# A nanobody against a LuxR family regulator

The target is a LuxR family transcriptional regulator from a Betaproteobacteria bacterium, possibly just one domain of it. The site is a largely helical surface where exposed hydrophobic side chains lie among charged ones, beside a short loop. The binder is a 117-residue nanobody.

Target sequence: MLRRRPQPEAHRRSRRASETETLNAFAATRGLTPAEMGVLTLLLDGKTPKEIAATRGVAISTVRTQLKRLFAKTGTRRQADLVRWALGGS

Starting nanobody: QVQLVESGGGLVQAGDSLRLSCAASGRDFSLYTMGWFRQAPGKERERVASIGGFSGSTDYADSVKGRFTISRDNAKRTLYLQMNTLKPEDTAVYYCAASDYFGNSYWGQGTQVTVSS

The predicted pose of the binder on its target:
């Protein structure tokens, strides 16, 4: 239980959601596959497409295809936009 | 911003184990890639291990693979480094670090680990 003064604009529900839970909810609304989700989470941790390919044990062309699908499903055109979308859409 | 405080360092003998902890302040802990770095006297700071906030993916320096384990507990906002089979070469100041996607980095003040032969 939080011990502080009530705030007129407090959003109690948002304070309880983890960043991971928020990302999972966004991913579900856009139909991301587990593979696309795996790419996205590594991208959010700051890995390059080459590093993502190495970490996942796949060809870089596979990662680039998955990125294209991520762009299409999220309505973004650039990696920076995809990251902003994933970090809460704000 | 995040503030990082390391603990758990000390003087141990070769072959011993030691666990370092890094307490993070703030509620954005899950957003950071976290890592441990070390610097021995007269040497450059080197990465020891890292762990992703979103992916949980880990990376290790070759010199510590199989001996050290990085982990994190997002509920406790704590990063750990379990160091097994310590060697005198592991003697260094160990630093906790956090970085976000946009290149911002945050560092603790360090904790000394000394491994006697």

Every structure and outcome here is an in silico prediction, and none has been measured. Numbering runs sequentially along each chain, without an antibody scheme.

At the start, the binder's CDR2 hydrogen-bonds to target D45, rests F54 on a leucine-rich patch and pairs D59 with target K47. In CDR3, Y101 lies against target G46 and V83. CDR1 brings like charges together, with R27 near target R15 and D28 near target E19. Mutations are always in the binder, and each mutant is compared with the parent, the best design up to that point.

## The loops around target D45

We begin with M34→L + G53→A + D100→N. Of these, only G53 has a steady contact, a backbone hydrogen bond to target D45. Following the mutations, the complex is predicted to be more stable, and this becomes the parent. A53 keeps the bond, L34 and N100 stay off the target, and the pose shifts to bring F102 against target V83. Alanine may steady CDR2 by restricting its backbone, though its share cannot be separated out.

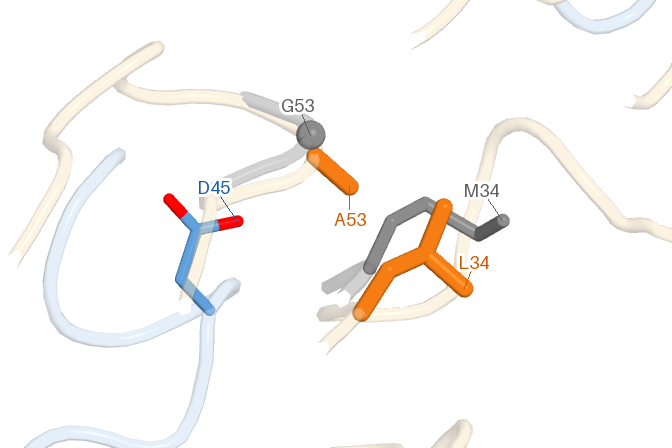
G53→A and M34→L with target D45, showing old side chains in gray, new ones in orange and target residues in blue. The close-ups each come from a single predicted structure, whose polar contacts are dashed; only those that persist from model to model count as bonds in the text.

A53→G + N100→D + S105→E reverses two of those mutations, and again only position 53 touches the target, at D45. The prediction is a large impairment, with no reliable placement of the binder. Looser CDR2 geometry or added negative charge could contribute, but the contacts do not explain so large a drop.

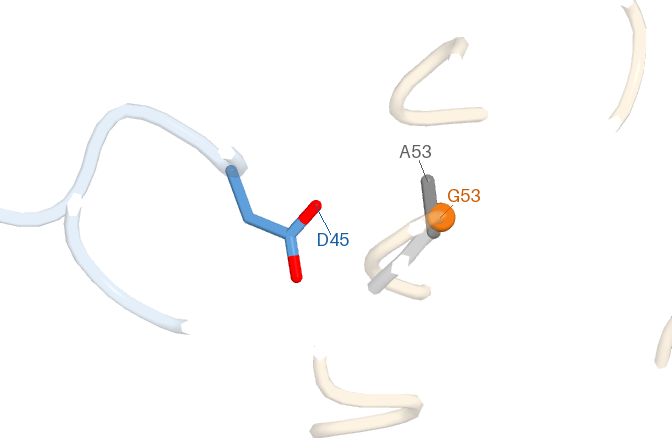
A53→G beside target D45.

S30→N + F54→L + Y101→I reaches all three CDRs. S30 lies against target R16, and F54 covers target T41, L44, D45 and L87. Y101 hydrogen-bonds to target Q79 and leans on A80 and V83. This mutant is expected to bind far less readily and finds no convincing pose. Leucine and isoleucine are hydrophobic, but probably cannot replace the broad faces of the rings.

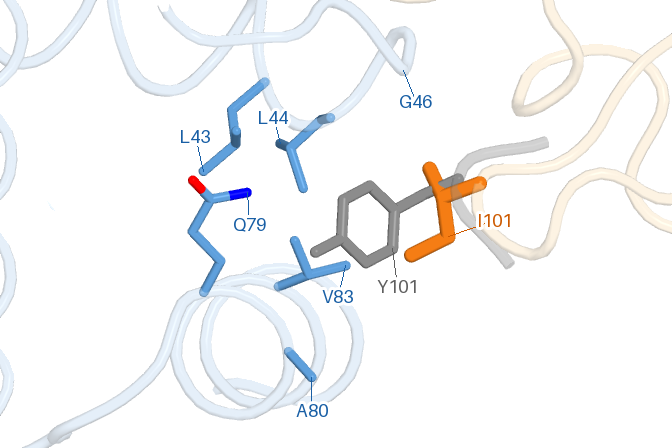
Y101→I laid onto the parent's pose, with target L43, L44, G46, Q79, A80 and V83.

In L31→V + F54→L + S55→K, F54 is joined by L31, which touches target R15, and S55. That serine sits against target T41 and L42 and bonds to D45 through both backbone and side chain. Predicted engagement falls far below the parent's, leaving the pose uncertain. Lysine might seem a natural partner for aspartate, but it is probably too long for the serine's place.

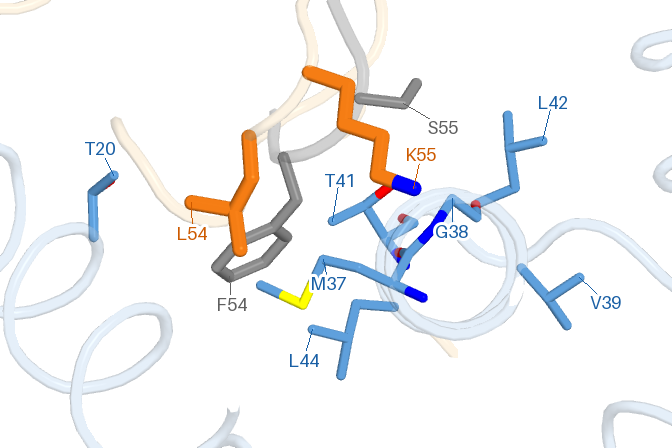
F54→L and S55→K laid onto the parent's pose, near target T41, L42 and L44.

T33→S + A53→G + S55→T makes small changes to residues that all hydrogen-bond to target D45, T33 doing so to its backbone. Applied to the parent, the set strongly disfavors predicted binding, and no dependable pose emerges. Both hydroxyls survive, so the likelier trouble is shape, with methyl groups lost at 33 and 53 and one added at 55.

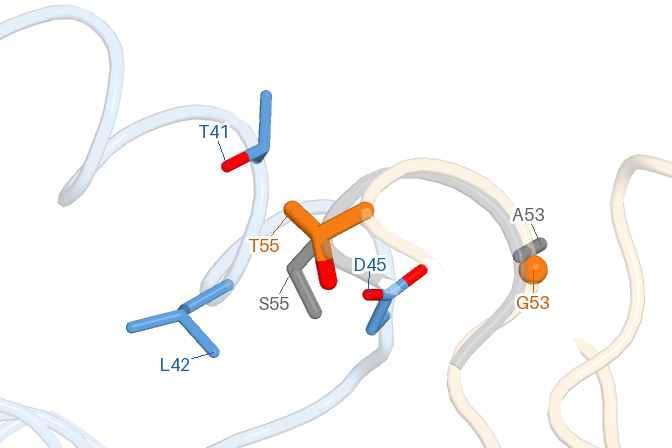
S55→T and A53→G laid onto the parent's pose, with target T41, L42 and D45.

## CDR2 and the surface from target T41 to T55

Next comes D28→S + F29→Y + S57→F. D28 grazes target R15, F29 has no steady contact, and S57 just reaches target L42, K47 and T55. The modelled complex is more stable, and the mutant takes over as parent. S28 and Y29 make no lasting contact, while F57 settles against the residues that serine only brushed. Covering the leucine and the aliphatic stem of the lysine is a plausible source of the gain.

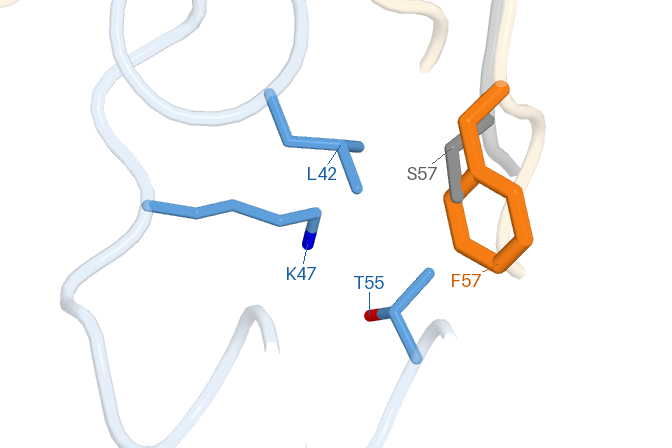
S57→F with target L42, K47 and T55.

G52→T + F54→Y + F102→I alters a glycine that skims target D45, the ring over target L44 and L87, and a CDR3 ring against target V83 and R84. A severe impairment is predicted, with no trustworthy pose. Threonine may crowd D45, the tyrosine hydroxyl may be poorly satisfied among leucines, and isoleucine offers less surface.

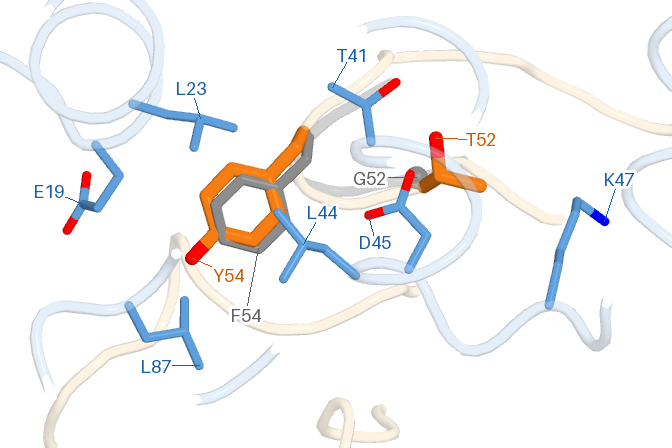
F54→Y and G52→T laid onto the parent's pose, with target L23, T41, L44, D45 and L87.

With G52→V + A53→S + S55→T, we change that same glycine and two hydrogen-bonding partners of target D45. The binder is expected to bind much less readily and cannot be placed with confidence. Valine and threonine both branch close to the backbone, which may be awkward in a turn held so near the target.

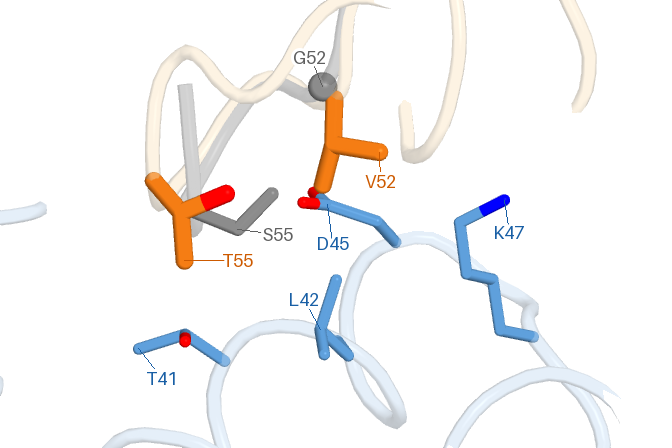
S55→T and G52→V laid onto the parent's pose, with target T41, L42, D45 and K47.

A53→G + F57→S + N100→D restores three starting residues. A53 bonds to target D45, F57 covers target L42, K47 and T55, and N100 has no steady partner. Computed engagement is greatly reduced. In a shifted pose, G53 bonds to target R16 as well as D45, and S57 only brushes L42 and T55. Y101 gains a bond to target Q79 but leaves A80, and F102 leaves target V83. The new hydrogen bonds apparently cannot make up for the lost hydrophobic contact.

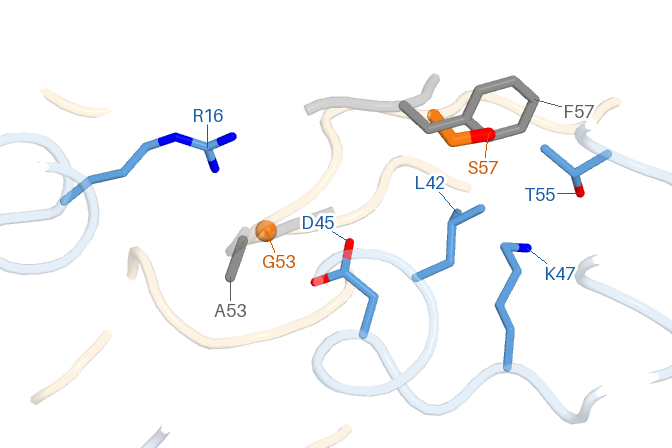
F57→S and A53→G with target R16, L42, D45, K47 and T55.

A53→L + S55→Q + F57→Y enlarges two partners of target D45 and adds a hydroxyl to the ring over target L42, K47 and T55. This heavily disfavors binding in the prediction, and the pose is unresolved. Crowding around D45 is a reasonable guess, so the tyrosine cannot be judged separately.

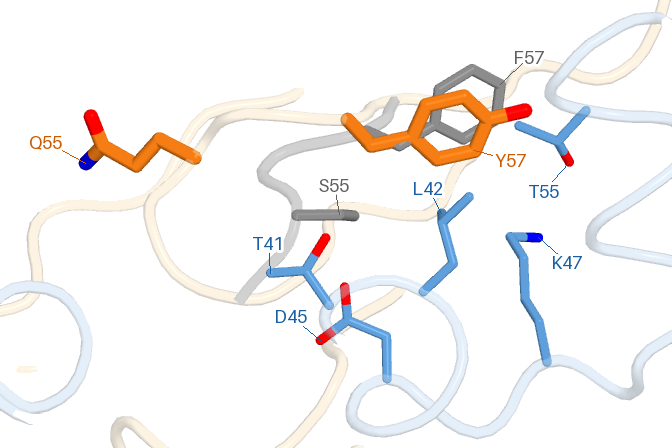
S55→Q and F57→Y laid onto the parent's pose, with target T41, L42, D45, K47 and T55.

## The CDR1 edge and the hydrophobic patches

In the current parent, S30 hydrogen-bonds to target E19. S30→G + A53→G + F57→I removes that hydroxyl, the methyl beside target D45 and the ring against target K47. The complex is predicted to be much less stable. G30 makes no steady contact, and I57 keeps target L42 and T55 but misses K47. G53 retains its bond, although F54 no longer leans on D45. Several modest losses probably add up.

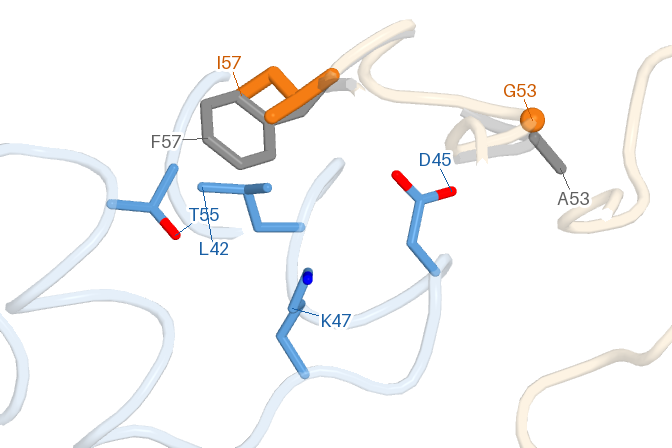
F57→I and A53→G with target L42, D45, K47 and T55.

S30→N + T33→N + G56→F replaces the hydrogen-bonding partners of target E19 and the D45 backbone, along with a glycine in glancing contact with D45. A large impairment is the probable result, and the binder has no credible pose. Asparagine has a different reach from either hydroxyl residue, and the turn may have no room for phenylalanine.

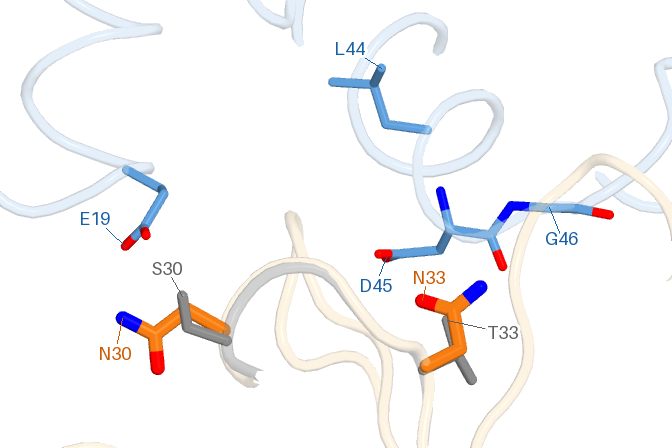
T33→N and S30→N laid onto the parent's pose, with target E19, L44, D45 and G46.

S30→R + F54→W + S105→E changes the serine bonded to target E19, the ring on target T41, L44, D45 and L87, and a serine with no steady contact. The binder is now predicted to bind more readily, and this is the new parent. R30 forms a salt bridge with E19. W54 keeps the backbone bond to D45 and spans target E19, L23, T41, L44 and L87. F102 also reaches L87, while E105 stays clear. Charge pairing and the broader ring could both contribute.

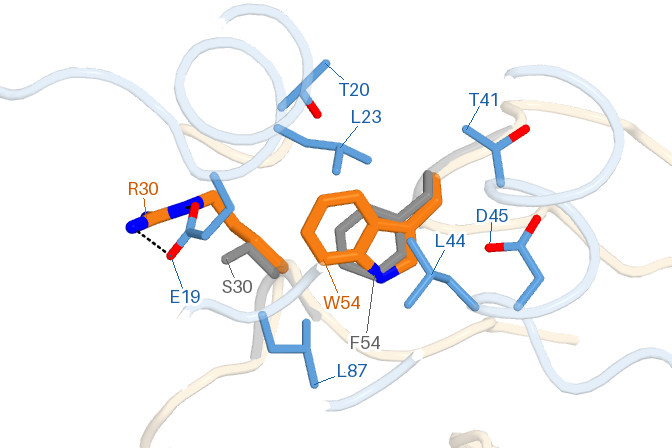
F54→W and S30→R with target E19, T20, L23, T41, L44, D45 and L87.

R30→L + F57→W + Y101→A takes in that salt bridge, the ring on target K47 and T55, and the CDR3 tyrosine. Here Y101 lies across target L43, G46, Q79, A80 and V83 and bonds to the A80 backbone. Predicted engagement drops sharply. The pose shifts, putting L30 against target R15 and R16 and W54 against D45. W57 keeps the same partners, but A101 reaches only target L44 and V83. Losing the tyrosine's coverage and the salt bridge is the likeliest cause.

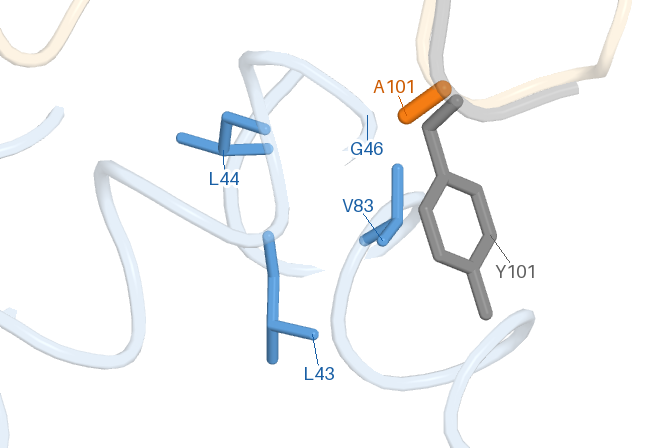
Y101→A with the parent laid onto the new pose, near target L43, L44, G46 and V83.

## The polar contacts and their neighbors

S55→P + F57→Y + D59→E touches the serine bonded to target D45, the ring on target K47 and T55, and the salt bridge to K47. Applied to the parent, it strongly disfavors modelled binding and yields no reliable pose. Proline has neither a backbone NH nor a hydroxyl to offer D45, which could outweigh the two milder mutations.

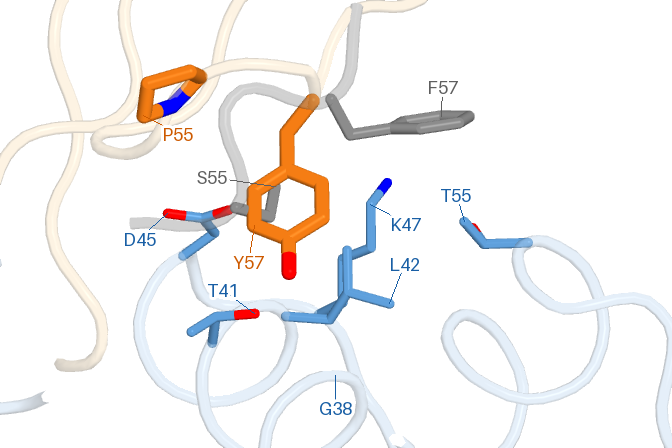
F57→Y and S55→P laid onto the parent's pose, with target T41, L42, D45, K47 and T55.

For L31→P + S55→T + Y101→K, the old residues touch target E19, the T41, L42 and D45 group, and the surface around A80 and V83, respectively. The computed complex is far less stable, and its geometry is doubtful. Lysine would put a charge on a mostly nonpolar patch, while proline may distort CDR1.

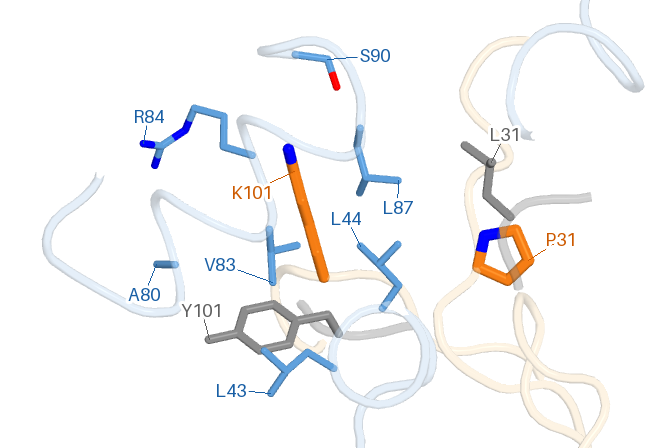
Y101→K and L31→P with target L43, L44, A80, V83, R84 and L87.

R30→I + G56→V + Y101→H replaces the partner of target E19, the glycine skimming target D45 and the tyrosine bonded to target A80. The prediction is a major impairment, without a well-defined pose. Isoleucine cannot form the salt bridge, valine may strain the turn, and histidine is probably too short to reproduce the tyrosine's contacts.

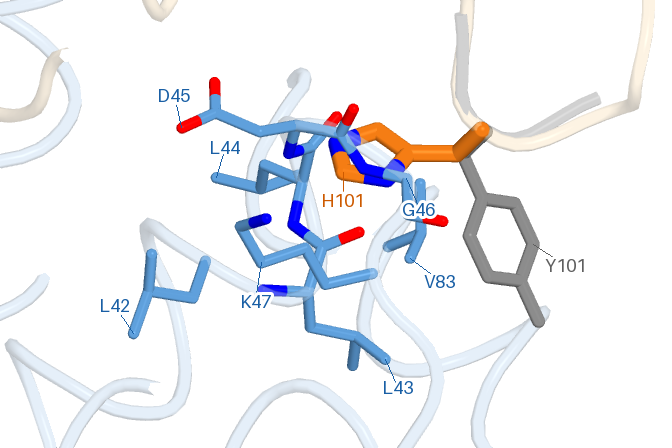
Y101→H laid onto the parent's pose, with target L43, L44, G46 and V83.

T33→P + G52→P + S55→K alters the two hydroxyl residues bonded to target D45 and a glycine that lightly touches it. The mutant is expected to bind far less readily, and its placement is uncertain. Both hydroxyls are gone, and the prolines probably reshape the backbone that presents the loops to D45.

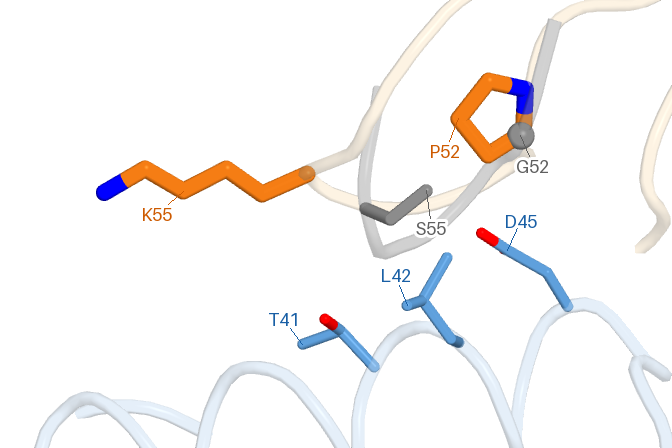
S55→K and G52→P laid onto the parent's pose, with target T41, L42 and D45.

R30→S + A53→G + W54→F returns the partners of target E19, D45 and the leucine patch to their starting identities. Predicted engagement is reduced relative to the parent. S30 merely brushes target R16, and R27 comes near the like-charged target R12. G53 and F54 keep their backbone bonds to D45, and F54 still covers target L23, T41, L44 and L87. Neither 30 nor 54 now reaches E19, which may explain part of the loss.

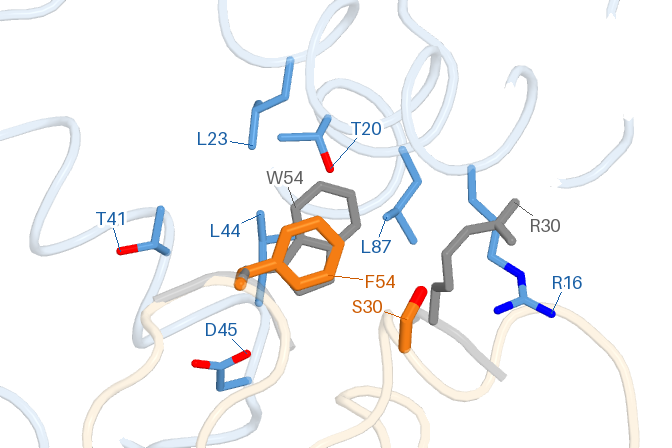
W54→F and R30→S with target R16, T20, L23, T41, L44, D45 and L87.

## The whole interface

The best design is the S30→R + F54→W + S105→E mutant, which also carries M34→L + G53→A + D100→N and D28→S + F29→Y + S57→F. Its predicted binding is far better than that of the starting nanobody, and its interface is modelled with confidence.

Final nanobody: QVQLVESGGGLVQAGDSLRLSCAASGRSYRLYTLGWFRQAPGKERERVASIGAWSGFTDYADSVKGRFTISRDNAKRTLYLQMNTLKPEDTAVYYCAASNYFGNEYWGQGTQVTVSS

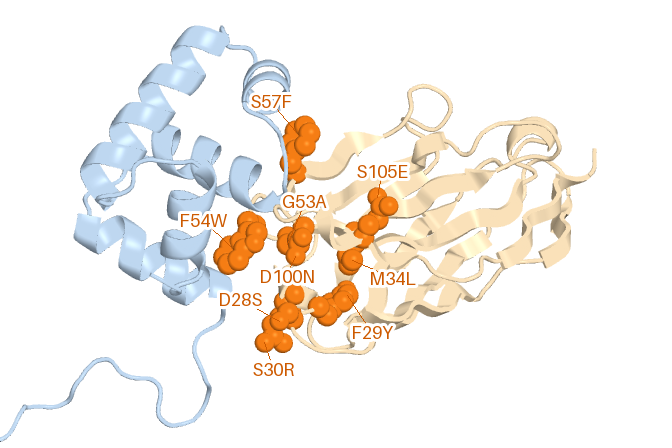
The final complex, with the target pale blue, the binder pale orange and side chains that differ from the start as orange spheres.

Because the mutations always come in groups, each positional preference is an inference. The predictions favor a compact set of hydrogen-bonding partners around target D45: T33, S55 and the backbones of 53 and 54. They lean toward alanine at 53 and glycine at 52 and 56.

Around that center, they favor aromatic side chains. W54 covers the patch at target L23, L44 and L87, and F57 lies on target K47 and T55. Y101 spans the surface around target A80 and V83, with F102 on V83 and L87. At the rim, the favored charges are complementary, R30 for target E19 and D59 for target K47.

The changes to avoid, on these predictions, are bulk, branching or proline in the turn beside D45, any replacement of S55 tried here, and smaller or charged side chains in place of the rings. Even a near match, such as tyrosine at 54 or 57, appears only in mutants predicted to bind much more weakly.